# Fitting a helical minibinder to the loops and strands of a UBP-type domain

The target is a UBP-type domain-containing protein from flowering plants (Mesangiospermae). Its site mixes loops and short strands, with charged and polar side chains lying beside glycines, tyrosines and a leucine. The chemical problem is to cover this uneven surface while replacing the hydrogen bonds that its polar groups would otherwise make with water. All structures and changes in binding described here are computed, and none has been confirmed by measurement.

Target sequence: MAGAGQKRKRLVEVLRDCPYLDTVNRQVLDFDFRKLCSVSLSDLNVYACLVCGKFFQGRGQRSQAYTHSLEAEHHVFINLETEKFYCIPEGYEIQDPSLYDIRNVLNPRFSREETTD

Starting binder sequence: NHMIRLLEFMIRILEFMIEILESILENNPGLSYSMKKRIYRMINGHLDMISELKRMIRELKEELHQ

The predicted pose of the binder on its target:
């Protein structure tokens, strides 16, 4: 029943639910400019910080996004190529639909009526 | 725990492979844009595998209360 599923979901959400989602600031997100890492100036493998709107290359332990997450304590990112969301420095993918409007801001692909299904 | 140690070893292997891929990028500035993009995709695939392994370790440790 729903009660048992809620218990399991709560345990998983404590472990997988990103506790930083309320830090996301949609007002600072500007995807109309060149998407270059603020440090390396590369456009390859760039993540946007959803807290401050700056761009950082990579997400591994030696990356600019990882370093930014430790220095600024900003934890929610989107990969600008794959449109997947990540909690950094922990490194797990965030699968929370409350963030999915941001994909439409990044790539305004018309509507959900896009027939590629 | 033997399973946790195995998973940690697999993570170290994946981290080492990422270091090799990063070294290729750093030491070969003449690589084409498409080749660099492919290498970054390989790095990201390895990072995704590491994240999954870390999740498995976390779940095993919670079950064992470590």

The 66-residue binder initially meets the target mainly through helix 2. Binder Tyr33, Lys36, Lys37 and Tyr40 surround target Leu44, binder Asn44, Leu47 and Asp48 engage target Arg59, and binder Ser51 reaches target Gly91. Each round mutates the template, meaning the best design so far, and is compared with it.

## Helix 1 and the central polar contacts

Round 1 changes binder Glu26 to Tyr, in helix 1, and predicted affinity is reduced. Neither side chain holds a steady contact with the target, so the contacts do not explain the loss.

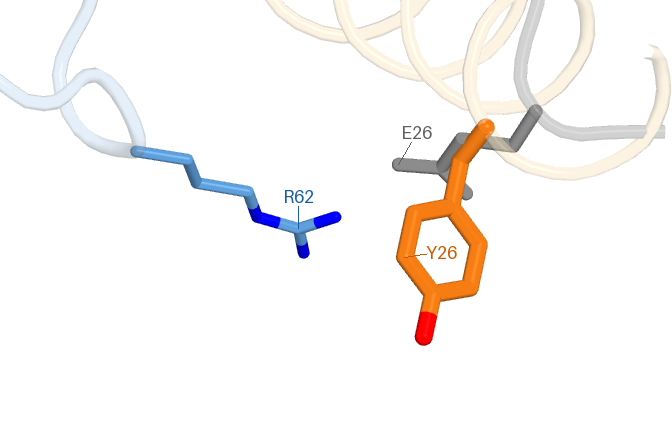
Binder Glu26 to Tyr near target Arg62, with the old side chain gray, the new one orange and target residues blue, as in all close-ups. Here and below, any dashes link polar atoms that lie close in one sampled model; the discussion ignores those that don't recur across predictions.

Round 2 combines binder Glu22 to Ser with Asn44 to Tyr, which strongly disfavors binding in the model and leaves no reliable pose. In the template, Glu22 only grazes target Arg62, whereas Asn44 hydrogen-bonds to target Asn45 and makes a backbone hydrogen bond with Arg59. A large ring may not fit this polar spot, although the two mutations cannot be separated.

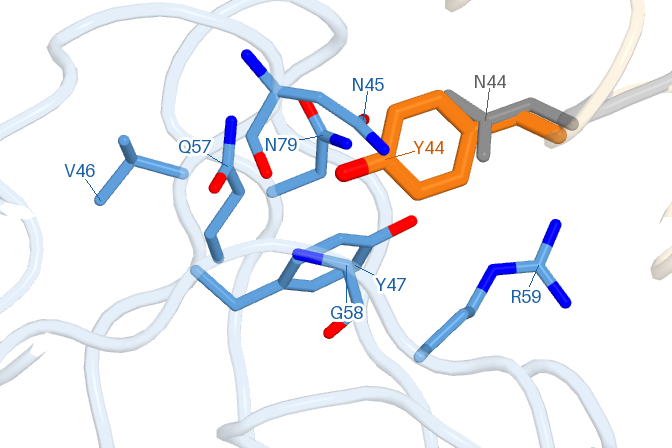
Binder Asn44 to Tyr, overlaid on the template pose, near target Asn45, Tyr47, Gln57 and Arg59.

In round 3, under binder Asp48 to Glu and Arg58 to Met, predicted affinity goes down sharply, and the binding mode is uncertain. Asp48 forms a salt bridge with target Arg59, while Arg58 has no lasting target contact. Glutamate's extra methylene could misplace the charge, but an indirect effect of Met58 is also possible.

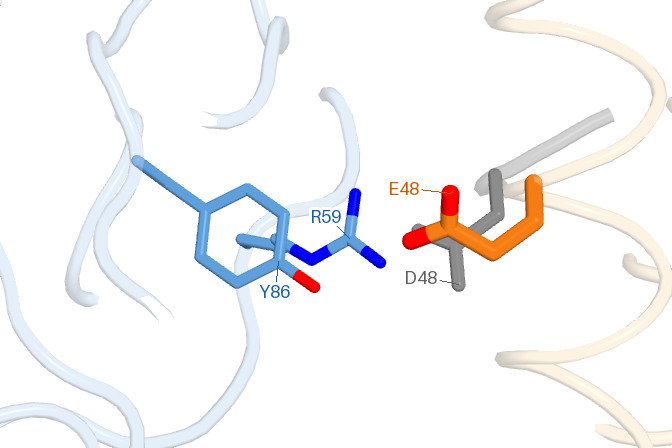
Binder Asp48 to Glu, overlaid on the template pose, with target Arg59 and Tyr86.

## The target's Arg59 loop and its flanks

Round 4 takes binder Leu47 to Tyr, and computed affinity is greatly decreased relative to the template. Tyrosine lies against target Arg59 and Gly60, as leucine does. Binder Asn44 even gains a hydrogen bond to target Tyr47, and binder Asp48 gains a salt bridge to target Lys84 and a hydrogen bond to Tyr86. The contacts do not account for the drop, though a rigid ring may fit the loop poorly.

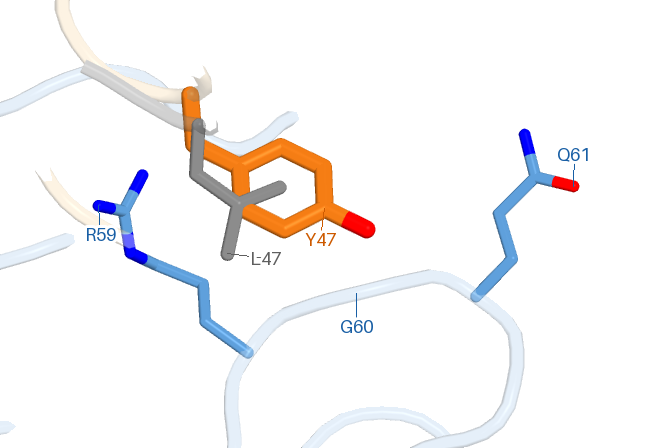
Binder Leu47 to Tyr against target Arg59, Gly60 and Gln61.

The round 5 variant, binder Leu47 to Glu, is modelled as a compromised binder. Glutamate forms a salt bridge with target Arg59 and hydrogen bonds involving the backbone at Arg59 and Gly60. The pose shifts, and the extra contacts of round 4 reappear. The new polar bonds may not repay the cost of stripping water from a carboxylate and giving up leucine's nonpolar cover.

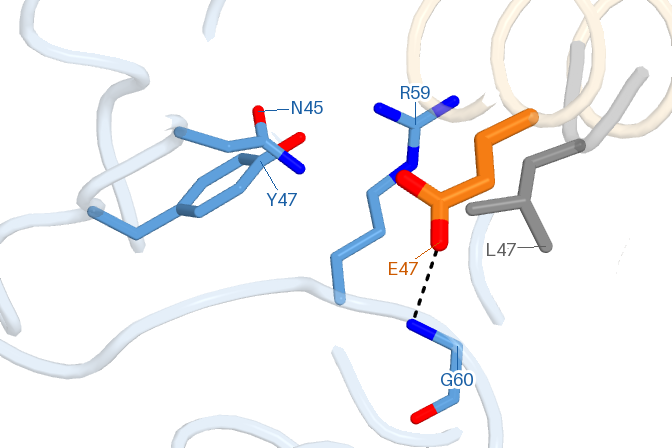
Binder Leu47 to Glu with target Asn45, Tyr47, Arg59 and Gly60.

Round 6 pairs binder Tyr40 to Lys with Ser51 to Gln, and the prediction is highly unfavorable, with no dependable placement on the target. In the template, Tyr40 covers target Leu44 and Asn45 and hydrogen-bonds to Gln57, while Ser51 hydrogen-bonds to the backbone of target Gly91. Both positions receive long, flexible side chains, and either could be responsible.

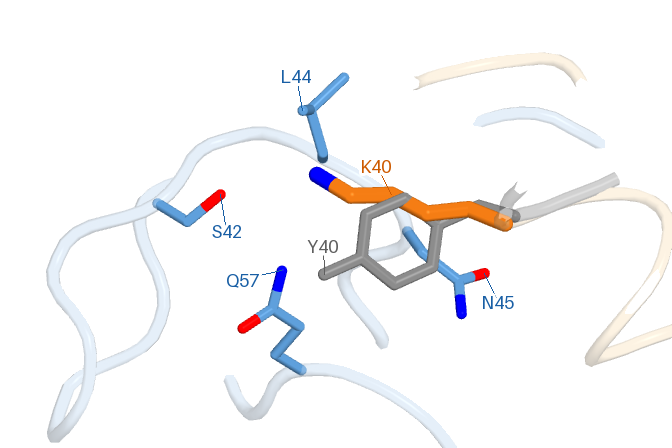
Binder Tyr40 to Lys, overlaid on the template pose, near target Leu44, Asn45 and Gln57.

After binder Glu22 to Phe in round 7, expected affinity is reduced. In place of a glancing contact with target Arg62, the ring settles against target Phe33, Leu41 and Phe55 in a shifted pose. Binder Lys37 loses target Leu44, and binder Tyr40 loses its hydrogen bond to target Gln57. The new hydrophobic contact appears to come at the expense of the helix 2 fit.

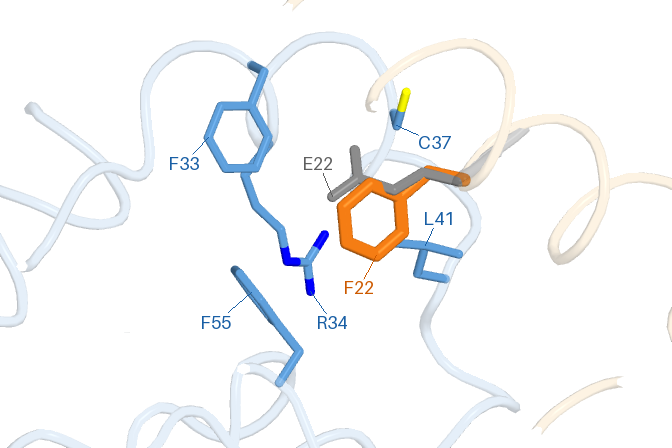
Binder Glu22 to Phe, with the old binder overlaid on the new pose, near target Phe33, Leu41 and Phe55.

Applied to the template in round 8, binder Leu47 to His is predicted to disfavor binding strongly. Histidine keeps the contact with target Arg59 but not Gly60, while binder Asn44 again gains a hydrogen bond to target Tyr47. Together with rounds 4 and 5, this suggests that the loop prefers an aliphatic side chain to a ring or a charge.

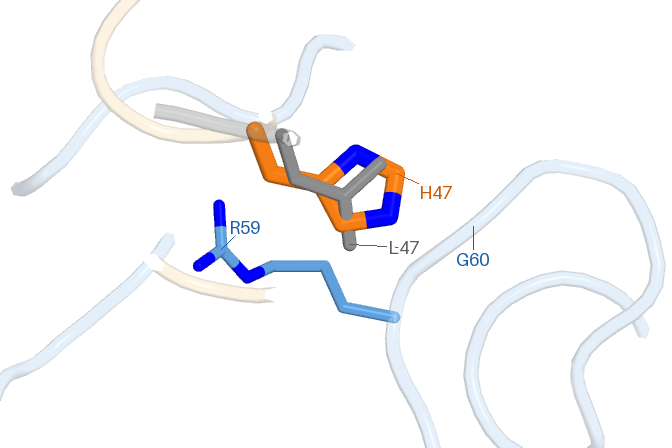
Binder Leu47 to His beside target Arg59 and Gly60.

## The patch around target Leu44

Under binder Tyr40 to Ser and Arg41 to Trp in round 9, modelled affinity goes down. Serine touches only target Asn45, giving up the Leu44 packing and the Gln57 hydrogen bond. Tryptophan, like the arginine it replaces, merely brushes target Glu81. Loss of the tyrosine is the likelier cause, though it is not tested alone.

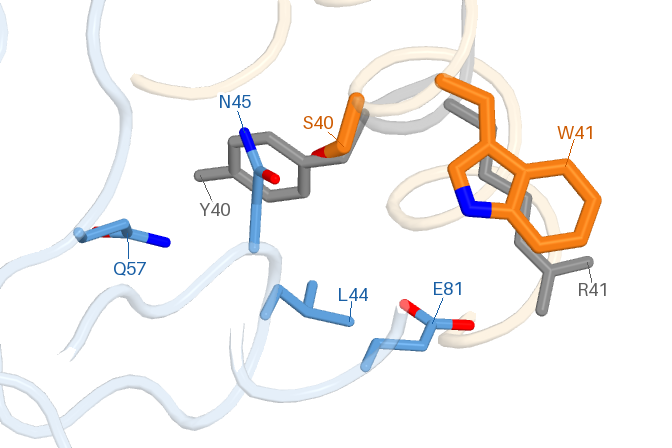
Binder Tyr40 to Ser and Arg41 to Trp, with target Leu44, Asn45, Gln57 and Glu81.

Round 10 introduces binder Tyr33 to Phe and Glu62 to Asp, and predicted affinity falls far below the template's, with no well-defined complex. Tyr33 rests on target Asp43 and Leu44 and hydrogen-bonds to Asp43, a bond that phenylalanine cannot make. Binder Glu62 has no steady target contact, but aspartate is a poorer helix former and may contribute.

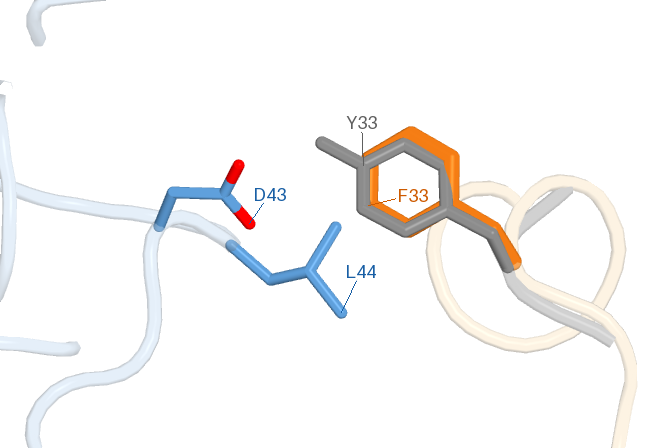
Binder Tyr33 to Phe, overlaid on the template pose, with target Asp43 and Leu44.

## From target Tyr47 to Gly91

The round 11 variant, binder Glu26 to Tyr with Ser51 to Leu, behaves in the model as a severely compromised binder. Tyr26 again finds no steady partner. Leu51 trades the hydrogen bond to the target Gly91 backbone for packing on Gly91 and Tyr92, and the pose shifts. The loss exceeds that with Tyr26 alone, suggesting that leucine is poorly accommodated in this design.

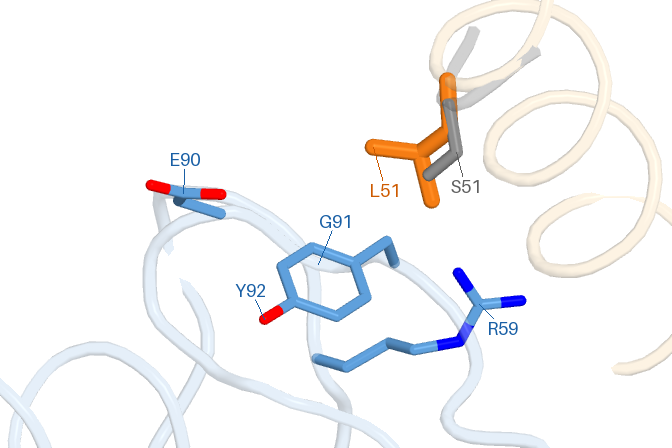
Binder Ser51 to Leu near target Arg59, Glu90, Gly91 and Tyr92.

Round 12 changes binder Asn44 to Asp, and the prediction is favorable. Aspartate keeps the bonds with target Asn45 and Arg59 and adds a hydrogen bond to target Tyr47. Binder Glu22 now packs against target Arg62, and binder Tyr40 against target Gln57. The Tyr47 bond also appears in weaker variants, so it is probably not the whole explanation, and a negative charge near Arg59 may help. Asp44 is carried into the template.

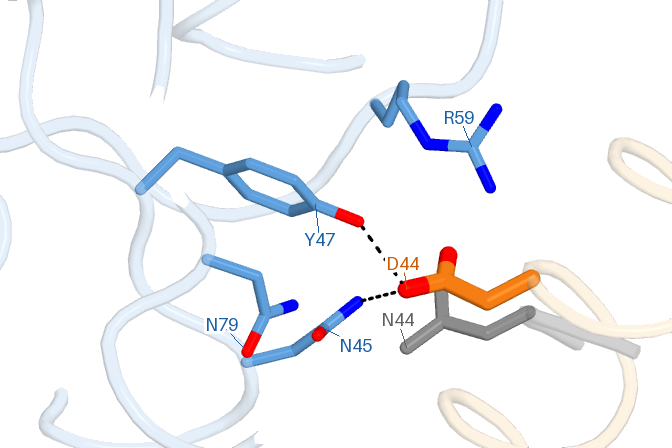
Binder Asn44 to Asp among target Asn45, Tyr47, Arg59 and Asn79.

After binder Leu47 to Glu and Ser51 to Asp in round 13, computed affinity is sharply reduced. Glu47 packs only on target Gly60. Asp51 touches target Gly91 without serine's hydrogen bond and forms a salt bridge to target Arg59, as does binder Asp44. Meanwhile, binder Glu22 loses its packing on target Arg62, Glu26 loses the salt bridge it makes there in the new template, and Lys36 leaves target Leu44. Four clustered carboxylates may be more than Arg59 can balance.

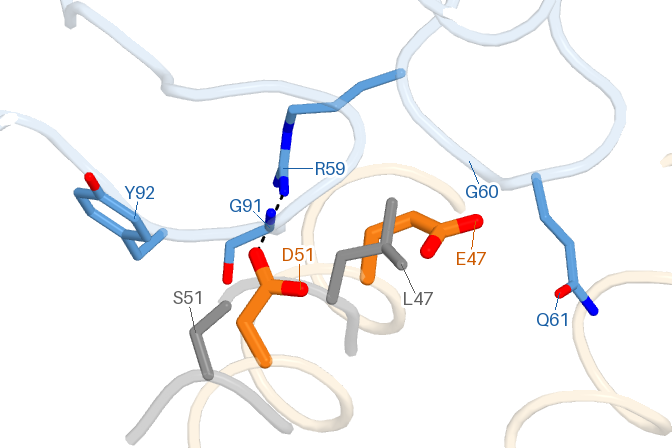
Binder Leu47 to Glu and Ser51 to Asp, with target Arg59, Gly60, Gly91 and Tyr92.

## The margins at target Arg62, Asp43 and Tyr92

In round 14, binder Glu22 to Asn is roughly binding-neutral in the model, and the template keeps Glu22. Glutamate packs against target Arg62 and forms a salt bridge with it, whereas asparagine makes no lasting contact. That ion pair seems to contribute little, perhaps because water competes for it.

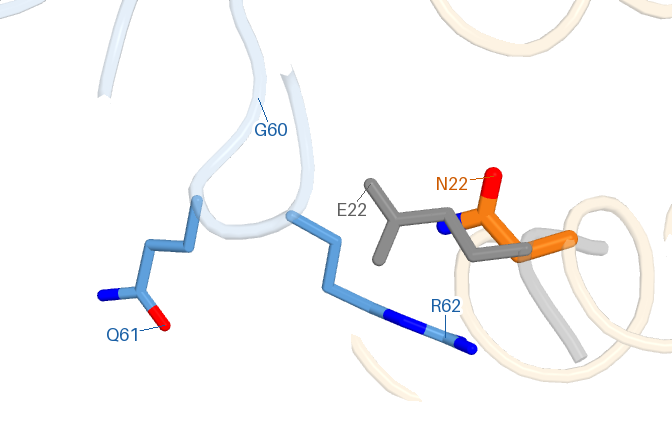
Binder Glu22 to Asn near target Gly60, Gln61 and Arg62.

Under binder Tyr33 to Val and Tyr40 to Gln in round 15, expected affinity drops steeply, and no credible pose emerges. The pair removes both rings that cover target Leu44, along with the hydroxyls that bond to target Asp43 and Gln57. The smaller replacements probably cannot span this patch, though their separate effects are unknown.

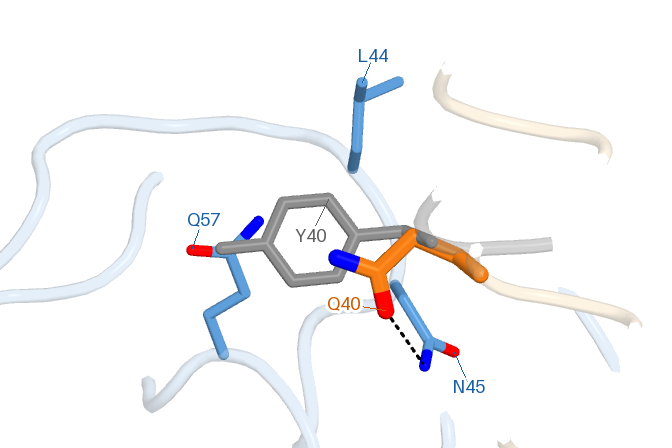
Binder Tyr40 to Gln with target Leu44, Asn45 and Gln57.

Round 16 tests binder Tyr33 to Phe alone, and predicted affinity is decreased relative to the template. The ring still rests on target Leu44 but loses both its hydrogen bond and its packing with target Asp43. Because only the hydroxyl is removed, the result points to a real role for that group.

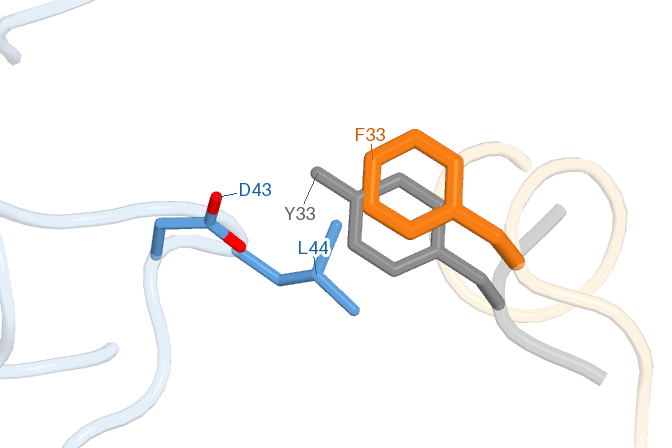
Binder Tyr33 to Phe beside target Asp43 and Leu44.

The round 17 variant, binder Glu26 to Tyr with Ser51 to Ile, is modelled as an improved binder. Tyr26 replaces a salt bridge to target Arg62 with packing against it, and binder Glu22 gains a hydrogen bond to that arginine's backbone. Ile51 exchanges serine's hydrogen bond for packing on target Tyr86, Gly91 and Tyr92. Its β-branched shape may fit better than leucine does in round 11, but the template also differs by Asp44. Neither mutation can be credited alone, and both are carried forward.

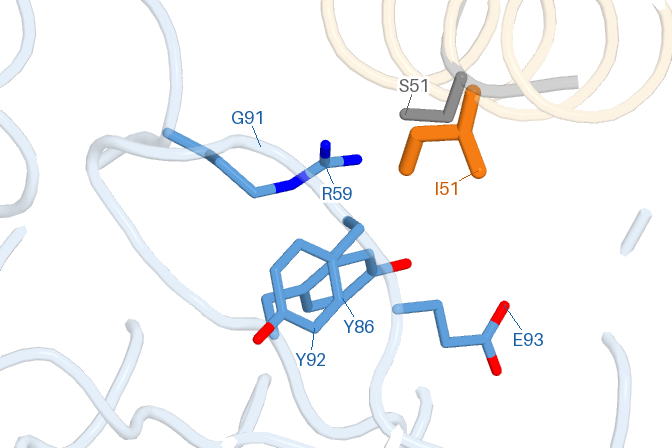
Binder Ser51 to Ile with target Arg59, Tyr86, Gly91 and Tyr92.

Round 18 combines binder Glu22 to Trp with Asp44 to Thr, and the prediction is highly unfavorable, with the pose left unresolved. In the template, Glu22 lies against target Gly60 and Arg62 and bonds to the Arg62 backbone, while Asp44 bonds to target Asn45 and Tyr47. Tryptophan may crowd the loop, and threonine lacks aspartate's charge and reach. Either could explain the loss.

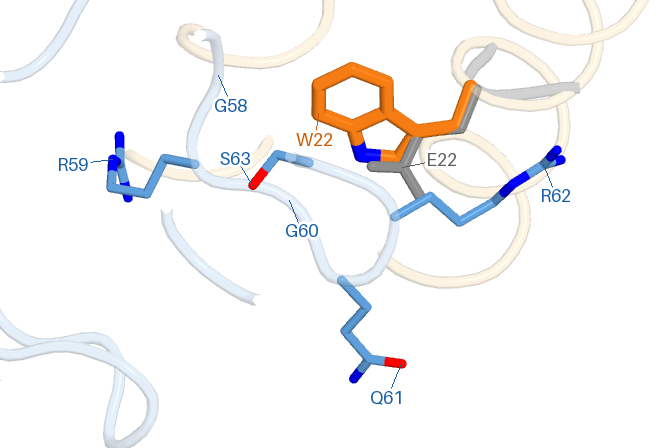
Binder Glu22 to Trp, overlaid on the template pose, near target Arg59, Gly60, Gln61 and Arg62.

## The interface as a whole

The best design is the round 17 variant, carrying Glu26 to Tyr, Asn44 to Asp and Ser51 to Ile. It is predicted to bind far better than the starting design, and its interface is modelled with confidence.

Its sequence: NHMIRLLEFMIRILEFMIEILESILYNNPGLSYSMKKRIYRMIDGHLDMIIELKRMIRELKEELHQ

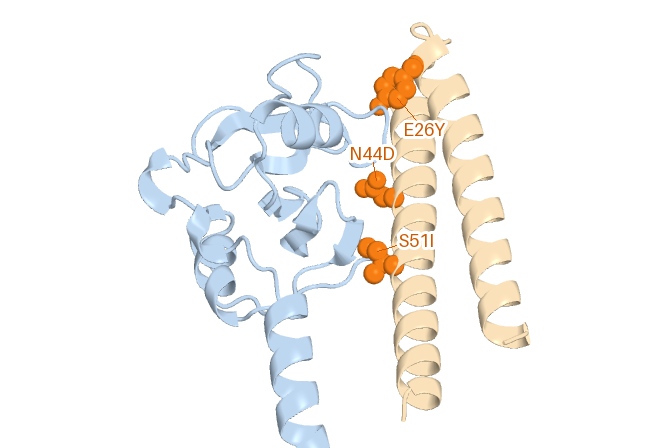
The whole complex, with the target pale blue, the binder pale orange and the side chains that differ from the start as orange spheres.

The predictions favor tyrosines at binder positions 33 and 40, covering target Leu44 alongside binder Lys36 and Lys37 and offering hydroxyls to target Asp43 and Gln57. At the centre, they favor aspartate at binder position 44 for target Asn45 and Tyr47, and an aliphatic leucine at position 47 against target Arg59. The best design also keeps binder Asp48 paired with target Arg59 and Tyr86, and binder Arg41 with target Glu81, although neither is tested alone. Binder Ile51 against target Tyr86, Gly91 and Tyr92 and binder Tyr26 against target Arg62 are supported only as a pair, in the presence of Asp44.

The predictions disfavor a ring or an acid at binder position 47, further crowding of carboxylates around target Arg59, and loss of either helix 2 tyrosine at positions 33 and 40. Binder position 22 tolerates a small polar residue, but both variants with an aromatic there fare worse. Added contacts alone are a poor guide on this target, since several variants gain them and still lose predicted affinity.